The target is the HicB-like antitoxin of a HicAB toxin-antitoxin system from Actinomycetes, possibly just one domain of it.

Target sequence: MRTYVAIAERSGDWWAISVPELPGVFTQAKTLERGEAMAREAIALMVDVPAHMVEVKLETEVPAAAHELDDLRLARRRRAEASEREAVNLVKAAQRLTSVMSVRDAGKVLGVSYQRVSQLSRTRLPAVGEKSARRRTTT

Starting binder: NEEILKMLDGMESFVENFPESSSGNDPEFYEAFKTVFTNMVELLMELLKRFDLDDETRERIKRFIKYLFRQLEELMERYQEEQKKEQ

Computed backbone of the complex, before any changes:
Amino acid sequence: MRTYVAIAERSGDWWAISVPELPGVFTQAKTLERGEAMAREAIALMVDVPAHMVEVKLETEVPAAAHELDDLRLARRRRAEASEREAVNLVKAAQRLTSVMSVRDAGKVLGVSYQRVSQLSRTRLPAVGEKSARRRTTT
Amino acid sequence: NEEILKMLDGMESFVENFPESSSGNDPEFYEAFKTVFTNMVELLMELLKRFDLDDETRERIKRFIKYLFRQLEELMERYQEEQKKEQ
């Protein structure tokens, strides 16, 4: 089973669907659901496999709302970055607080359960400048 | 299988005789073209799924579908060029 990216661009009342990896695949549909189904069937035809062996990752483009969608994407990215920074700072704060007070008091200061403080105090942070961990924990 | 070949002959003839757009921005032409050609692709794919066709007929259907895809792509390219002229 293989995943293909299909681009669905809004054009009038239709979605125009192309598959960059397979330039010969191009179709149109009134709905994204129908467009995804058509893309899967078309890809399966082009690569000569049964349709159930094809997965489609549908990416949408709506030119009429491109600015609004770009702004939303940026805002979502900034929120994700802030959330990651918050998580790191929470660990640092929990570790500092538990060096000078109980986990129960640290929990009240941080607004989290004392069980969460205990967990945070044992969390290892990457060193400054270190990239994401290279090891994957597997089952 | 007997009438499928006649159907393919008719569909191919219809597409070859499908009128060309006579002028630049004709939204009714683009809508009709998209509707007709997309419905043909869907029908042809359904034929491949529902019938146990011989290899020659399956390959003919596949070639026709690829041709229809190219026509739809060319139509969208022309439509986008016409939109740029209006702006």
């Amino acid at each position: 089973m293989r995943t293909y990216v299909a681009i669905a661009e809004r054009s009038g009342d239709w979605w125009a669907i192309s598959v960059p990896e397979l330039p010969g695949v191009f179709t149109q549909a009134k709905t994204l659901e129908r467009g995804e189904a058509m893309a899967r069937e078309a890809i399966a035809l082009m690569v000569d496999v049964p349709a159930h062996m094809v997965e489609v990752k549908l990416e949408t483009e709506v030119p009429a709302a491109a600015h609004e969608l770009d702004d939303l994407r940026l805002a979502r990215r900034r929120r994700a970055e802030a959330s990651e920074r918050e998580a790191v700072n929470l660990v640092k704060a929990a570790q500092r607080l538990t060096s000078v007070m109980s986990v129960r008091d640290a929990g009240k200061v941080l607004g989290v359960s004392y069980q969460r403080v205990s967990q945070l105090s044992r969390t290892r942070l990457p060193a400054v400048g270190e990239k994401s961990a290279r090891r994957r924990t597997t089952t | 299988n007997e009438e499928i070949l006649k159907m393919l002959d008719g569909m191919e003839s219809f597409v070859e005789n499908f009128p060309e757009s006579s002028s630049g921005n004709d939204p009714e032409f683009y809508e009709a073209f998209k509707t007709v050609f997309t419905n043909m692709v869907e029908l042809l794919m359904e034929l491949l799924k529902r019938f146990d066709l011989d290899d020659e007929t399956r390959e003919r259907i596949k070639r026709f579908i690829k041709y229809l895809f190219r026509q739809l792509e060319e139509l969208m390219e022309r439509y986008q060029e016409e939109q740029k002229k209006e702006q």

All structures and outcomes here are computed, and none has been measured in the laboratory.

## Round 1

The starting binder is the first baseline, or best design so far. Its M76, on helix 3, rests against target A16 and F26. If we introduce M76→H, does predicted binding go down?

No, it rises sharply, and this variant becomes the baseline. H76 keeps that packing and adds a hydrogen bond to target E9. Histidine probably suits this spot because its ring can cover a nonpolar surface while offering a polar group to the neighbouring acid.

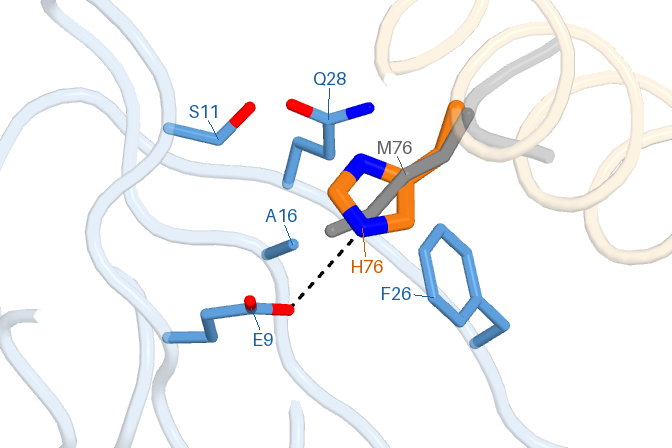
M76→H near target E9, A16 and F26, with the old side chain gray, the new one orange and target residues blue. Each close-up shows one of several predicted models, with close polar atoms joined by dashes; the text follows the consensus of the predictions, so the two can differ.

## Round 2

Binder M45, on helix 2, touches target M38, E41 and A42. On helix 3, K62 meets target L45, Y79 meets target S11, and F69 covers target V25, F26, T27, A42 and M46. Does M45→N/K62→I/F69→L/Y79→D weaken or strengthen the modelled association?

It weakens it. I62 still meets target L45, but N45 keeps only target E41, L69 keeps only target T27, and D79 has no lasting partner. Reduced cover of the hydrophobic patch is a likely cause.

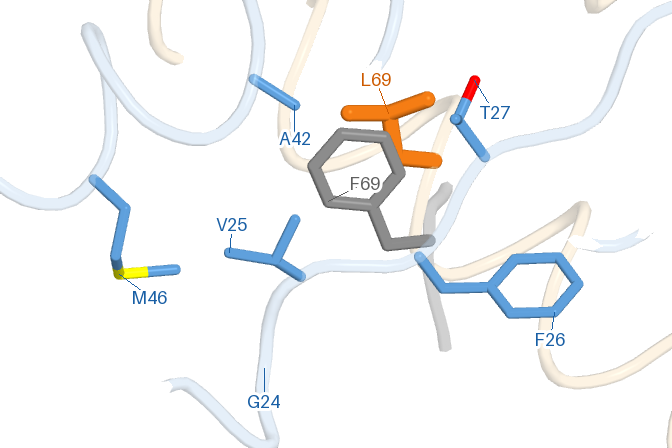
F69→L beside target V25, F26, T27, A42 and M46.

## Round 3

Binder K34 lies against target W14 and Q28, K62 against target L45 and E73 against target F26, while Q80 hydrogen-bonds to target E9. Is K34→Y/K62→N/E73→Y/Q80→R expected to make the binder stick better?

No, predicted binding is much worse. The tyrosines preserve the old packing, but N62 only grazes target L45. R80 forms a salt bridge with target E9, while binder H76 loses its bond to that residue. The new charge pair evidently cannot offset the losses, though no single mutation can be blamed.

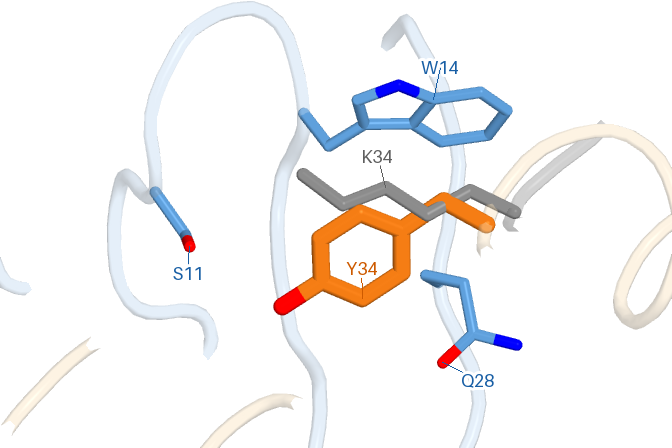
K34→Y beside target S11, W14 and Q28.

## Round 4

Binder E42 pairs with target R34 and touches target M38. Binder I65 meets target L45, F69 fills the hydrophobic patch, and E73 borders target F26. Where does E42→Q/I65→F/F69→W/E73→M land relative to the baseline?

Far below it in predicted binding, with no reliable placement on the target. Larger rings at binder positions 65 and 69 may crowd the interface, and glutamine gives up the charge pair, but there are no dependable contacts to confirm either idea.

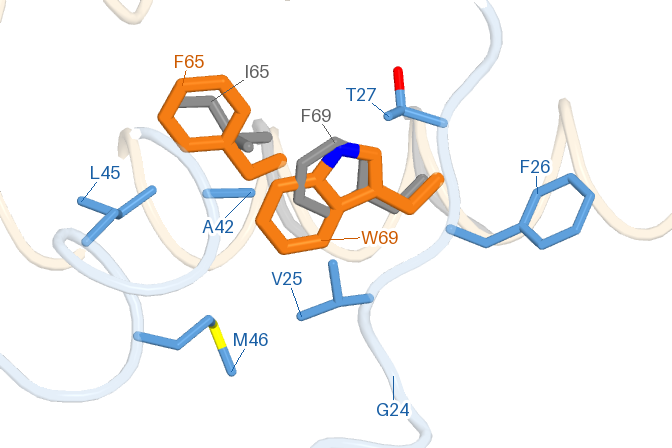
F69→W and I65→F near target F26, A42, L45 and M46.

## Round 5

Binder E31 forms a salt bridge with target K30 and both touches and hydrogen-bonds to target W14. Binder K34 also lies on that tryptophan, while F69 and E73 contact target F26. Is the binder improved by E31→S/K34→Y/F69→S/E73→T?

It appears not: predicted binding falls steeply, and the docking becomes uncertain. Serine is uncharged and short, so the variant plausibly loses both the pairing at binder position 31 and the hydrophobic cover at 69.

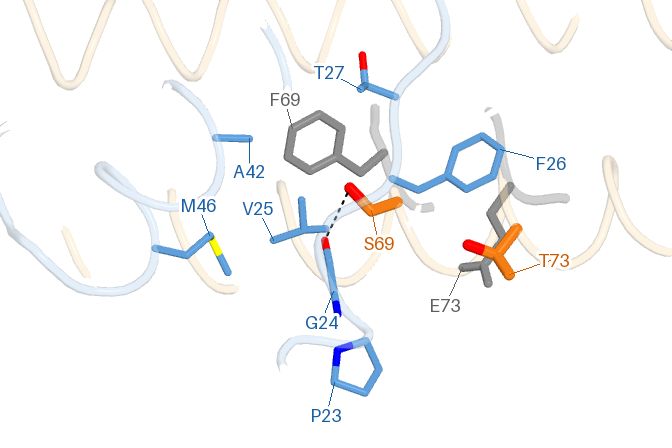
F69→S and E73→T near target P23, V25, F26 and A42.

## Round 6

Binder T38 touches target Q28, V41 touches target M38, I65 touches target L45, and F69 spans the patch from target V25 to M46. If we introduce T38→V/V41→L/I65→V/F69→M, does computed binding go down?

No, it goes up, and all four mutations enter the baseline. V38, L41 and V65 keep their predecessors' partners. M69 covers target V25, F26 and A42 but releases T27 and M46, and binder H76 loses its bond to target E9. The contacts do not explain the gain; this nonpolar combination may simply fit more comfortably.

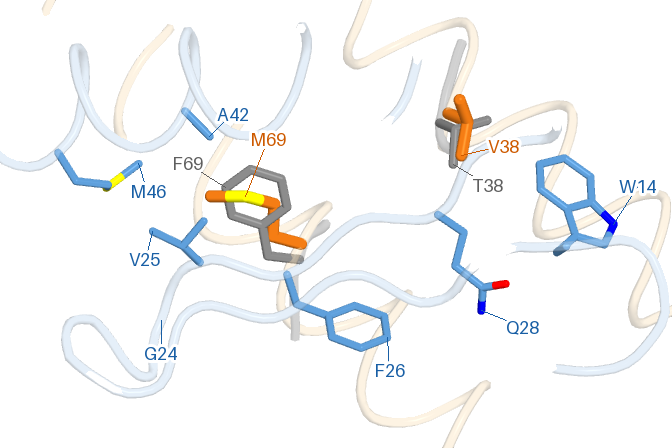
F69→M and T38→V near target V25, F26, Q28 and A42.

## Round 7

Binder L5, on helix 1, has no stable partner. Binder K34 contacts target W14 and Q28, M45 now covers target M38, E41, A42 and L45, and E73 contacts target F26. Does L5→H/K34→T/M45→Y/E73→K weaken or strengthen the predicted association?

It does neither, so the baseline stays. H5 remains out of contact, T34 and K73 keep the old partners, and Y45 loses only target L45. Tyrosine's ring probably supplies much of the surface that methionine did.

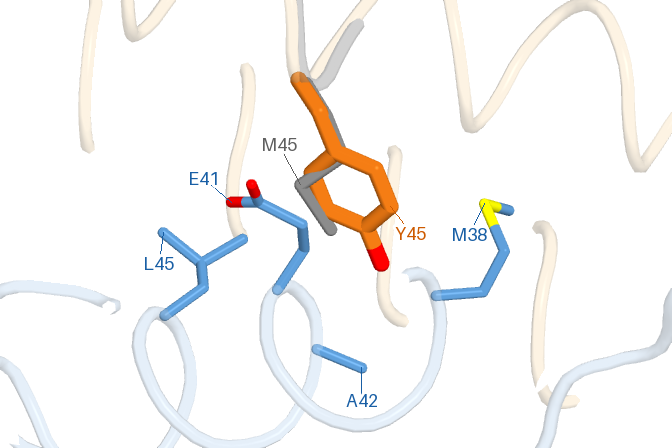
M45→Y beside target M38, E41, A42 and L45.

## Round 8

Binder K66, on helix 3, leans on target M46. Does K66→I make the binder stick better in the model?

No, predicted binding stays roughly where it was, and lysine is kept. I66 touches the same methionine. The contact presumably relies on side-chain carbons, which either residue provides.

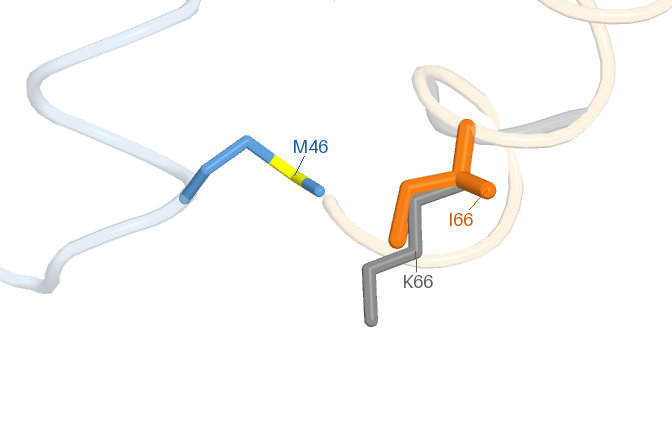
K66→I beside target M46.

## Round 9

Binder E31 engages target W14 and K30, M45 lies on the target helix around A42, and K66 and E73 touch target M46 and F26 respectively. Where does E31→Y/M45→R/K66→R/E73→D land relative to the baseline?

Far below it computationally, with no trustworthy binding arrangement. Removing the acid opposite target K30 and putting a charge into largely nonpolar surroundings at binder position 45 are both plausible causes.

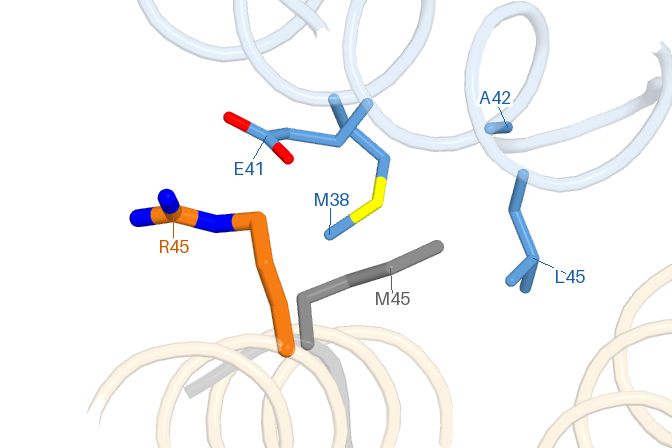
M45→R laid onto the baseline's pose, with target M38, E41, A42 and L45.

## Round 10

Binder E31 pairs with target K30, and together with binder K34 it touches target W14. Binder L41 meets target M38, and K49 just brushes target E41. Is the binder improved by E31→L/K34→Q/L41→I/K49→Y?

It appears not; predicted binding worsens. Q34 gains hydrogen bonds to target W14 and Q28, but L31 scarcely reaches the tryptophan and cannot form the salt bridge. I41 and Y49 have no persistent contacts. The losses along helix 2 seem to outweigh the new bonds.

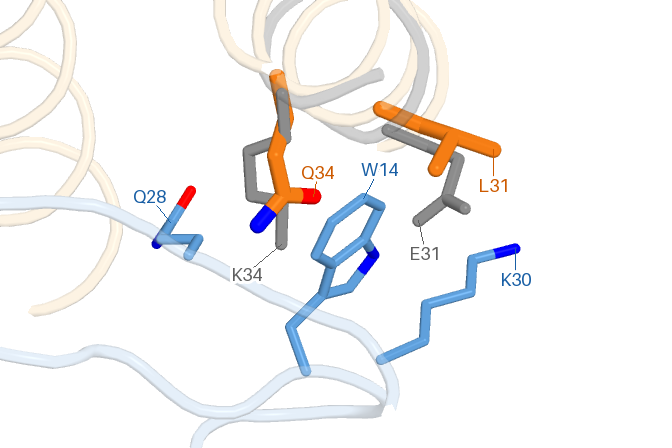
K34→Q and E31→L beside target W14, Q28 and K30.

## Round 11

Binder E31 packs against target W14, hydrogen-bonds to it and pairs with target K30. If we introduce E31→Q alone, does predicted binding go down?

Yes, it drops. Q31 keeps the hydrogen bond but loses the salt bridge and the packing. Since glutamine is nearly the same size as glutamate, the negative charge probably matters here.

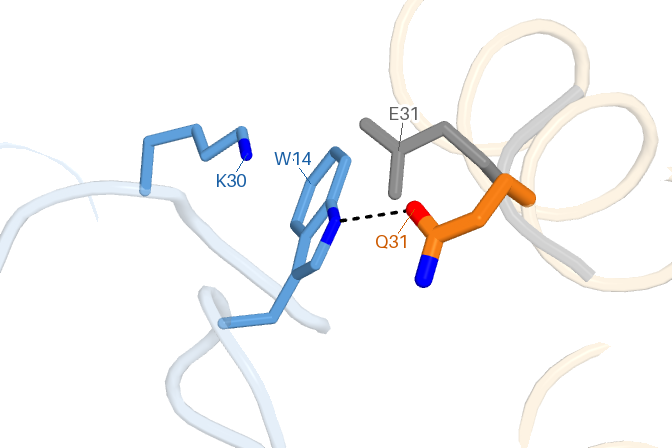
E31→Q beside target W14 and K30.

## Round 12

Binder L48, on helix 2, contacts target L45. Does L48→F weaken or strengthen the modelled association?

Neither, and leucine stays. F48 meets the same target residue. Elsewhere, binder R58 gains a salt bridge to target D48 while binder L41 loses target M38. There seems to be room for a ring, but no net benefit.

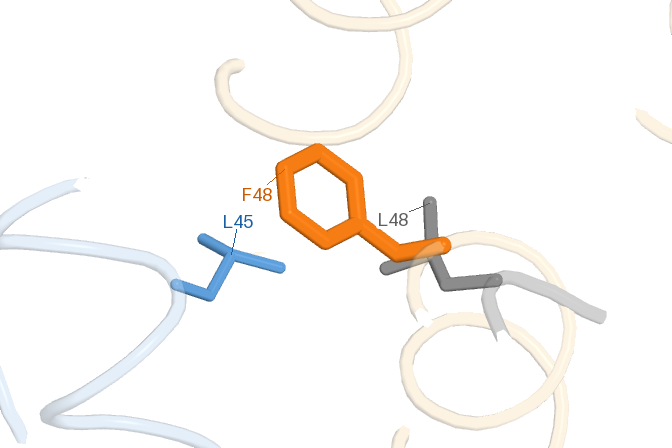
L48→F beside target L45.

## Round 13

Binder L41 and M45 both cover target M38, while L72 and H76 both lie against target F26. Is L41→Q/M45→R/L72→Y/H76→N expected to make the binder stick better?

No, predicted binding is far worse, and the binder finds no convincing position. Making the cover over target M38 polar probably hurts. M45→R also appears in round 9, but never alone, so its share is unknown.

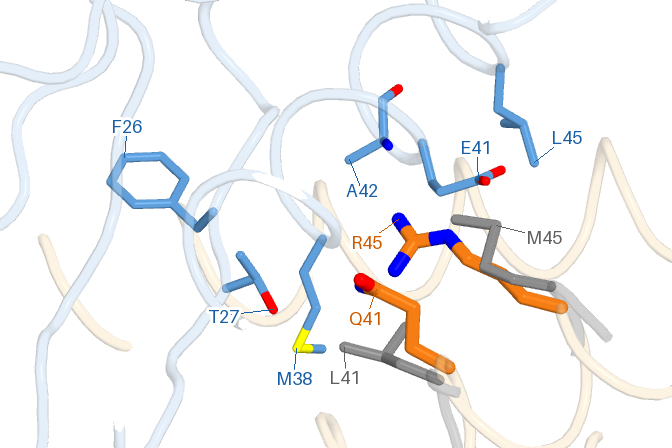
M45→R and L41→Q near target M38, E41, A42 and L45.

## Round 14

Binder E31 pairs with target K30, M45 lies on the target helix, and M69 covers target V25, F26 and A42. Binder K62 touches target L45 and M46 and hydrogen-bonds to the former's backbone. Where does E31→Q/M45→P/K62→L/M69→N land relative to the baseline?

Far below it in the prediction, and how it docks is unresolved. Beyond the cost of E31→Q, proline may distort helix 2, leucine cannot make lysine's hydrogen bond, and asparagine is a poor match for a hydrophobic patch.

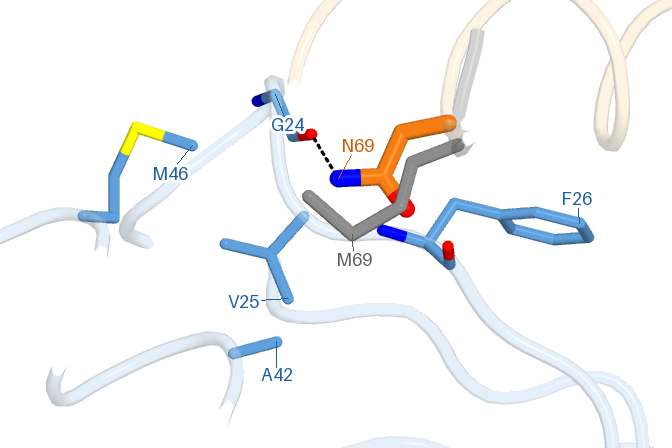
M69→N beside target V25, F26, A42 and M46.

## Round 15

Binder E73 sits against target F26. Is the binder improved by E73→L?

It appears not; predicted binding hardly changes, and glutamate is retained. L73 touches the same ring, suggesting that this contact needs no charge and gains little from extra hydrophobicity.

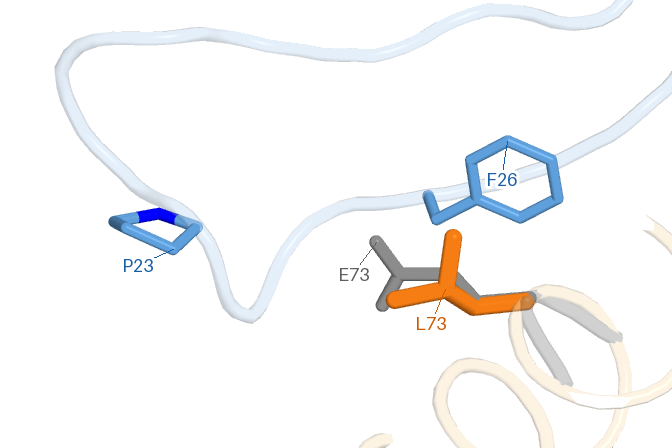
E73→L beside target P23 and F26.

## Round 16

Binder K6 and K85 have no regular partners, M45 covers target M38, E41, A42 and L45, and E73 touches target F26. If we introduce K6→E/M45→Y/E73→K/K85→A, does computed binding go down?

No, it holds steady, and the baseline is unchanged. E6 and A85 stay out of contact, K73 keeps target F26, and Y45 again gives up only target L45. This echoes round 7, supporting tyrosine and lysine as tolerated substitutes.

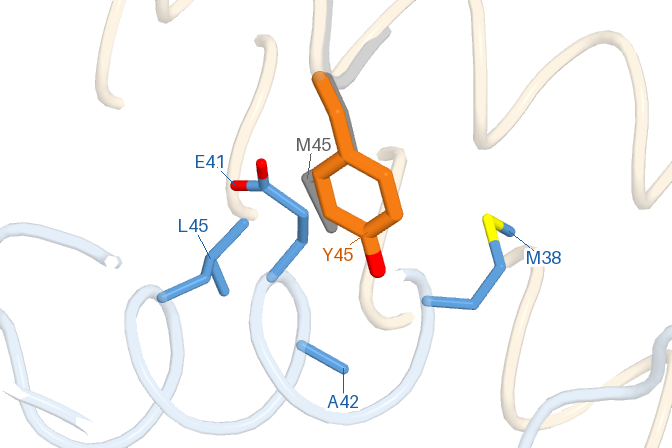
M45→Y with target M38, E41, A42 and L45.

## Round 17

Binder T35 and K49 only skim target W14 and E41 respectively. Binder L41 contacts target M38, and H76 covers target A16 and F26. Does T35→Q/L41→M/K49→R/H76→S weaken or strengthen the predicted association?

It weakens it. Q35 settles against target W14 and R49 forms a salt bridge with target E41, but M41 only grazes target T27 and M38, and S76 loses target A16. Peripheral gains apparently fail to replace the lost packing.

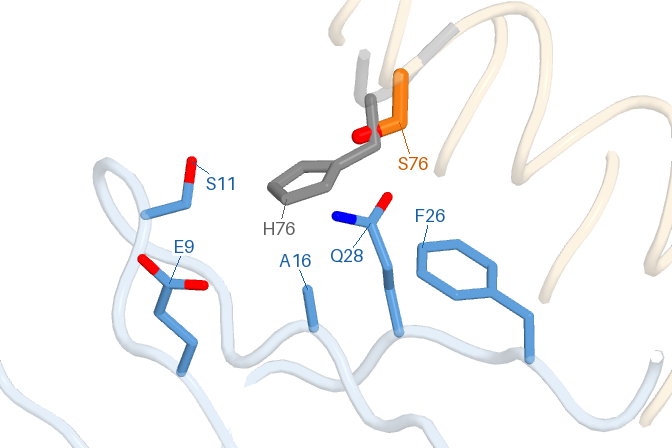
H76→S near target E9, A16 and F26.

## Round 18

Binder E31 pairs with target K30, E42 touches target M38, E73 touches target F26, and Q80 hydrogen-bonds to target E9. Does E31→R/E42→Y/E73→K/Q80→F make the binder stick better in the model?

No, predicted binding is much worse, and the binder shifts on the target. Y42 reaches target W14, Q28 and M38, and K73 moves to target P23. R31 and F80 are left without partners, while binder R50 comes close to the like-charged target R34. Repulsion from target K30 and the tyrosine's bulk may both drive the shift.

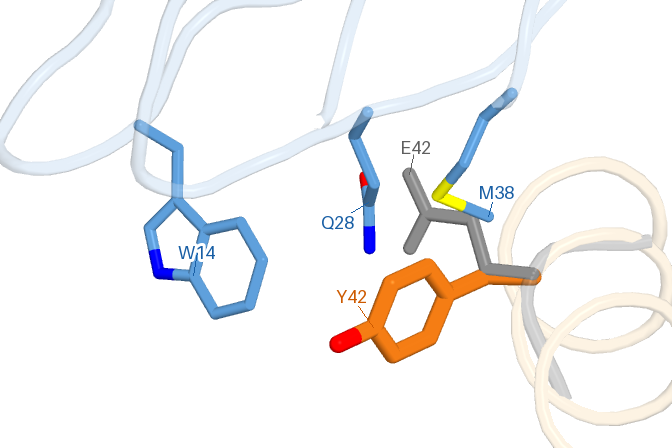
E42→Y with target W14, Q28 and M38, the old binder laid onto the new pose.

## What the predictions favor

The best design comes from round 6 and carries T38→V/V41→L/I65→V/F69→M/M76→H. It is predicted to bind far better than the start, with a confidently modelled interface.

Final binder: NEEILKMLDGMESFVENFPESSSGNDPEFYEAFKTVFVNMLELLMELLKRFDLDDETRERIKRFVKYLMRQLEELHERYQEEQKKEQ

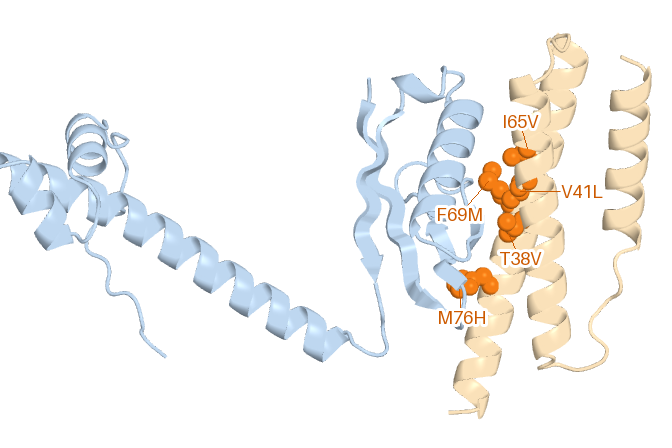
The final complex, with the target pale blue, the binder pale orange and side chains that differ from the start as orange spheres.

The predictions favor a nonpolar centre on binder helices 2 and 3. Methionine or phenylalanine at 69 covers target V25, F26 and A42, with L72 alongside. Methionine or tyrosine at 45 lies on the target helix, L41 meets target M38, V38 meets target Q28, and L48 and V65 meet target L45. The residues at 38, 41, 65 and 69 are supported only as a set.

Around this centre, single mutations support glutamate at binder position 31, facing target W14 and K30, and histidine at 76, over target A16 and F26. Binder K34 adds packing on target W14, while K62 and Q80 hydrogen-bond to the target's L45 backbone and E9 respectively. Binder positions 48, 66 and 73 accept other nonpolar residues without predicted gain.

The predictions argue against removing the acid at binder position 31. More tentatively, since these changes come in groups, they argue against asparagine, arginine or proline at 45, small polar residues at 69 or 76, added bulk at both 65 and 69, and trading central packing for peripheral salt bridges.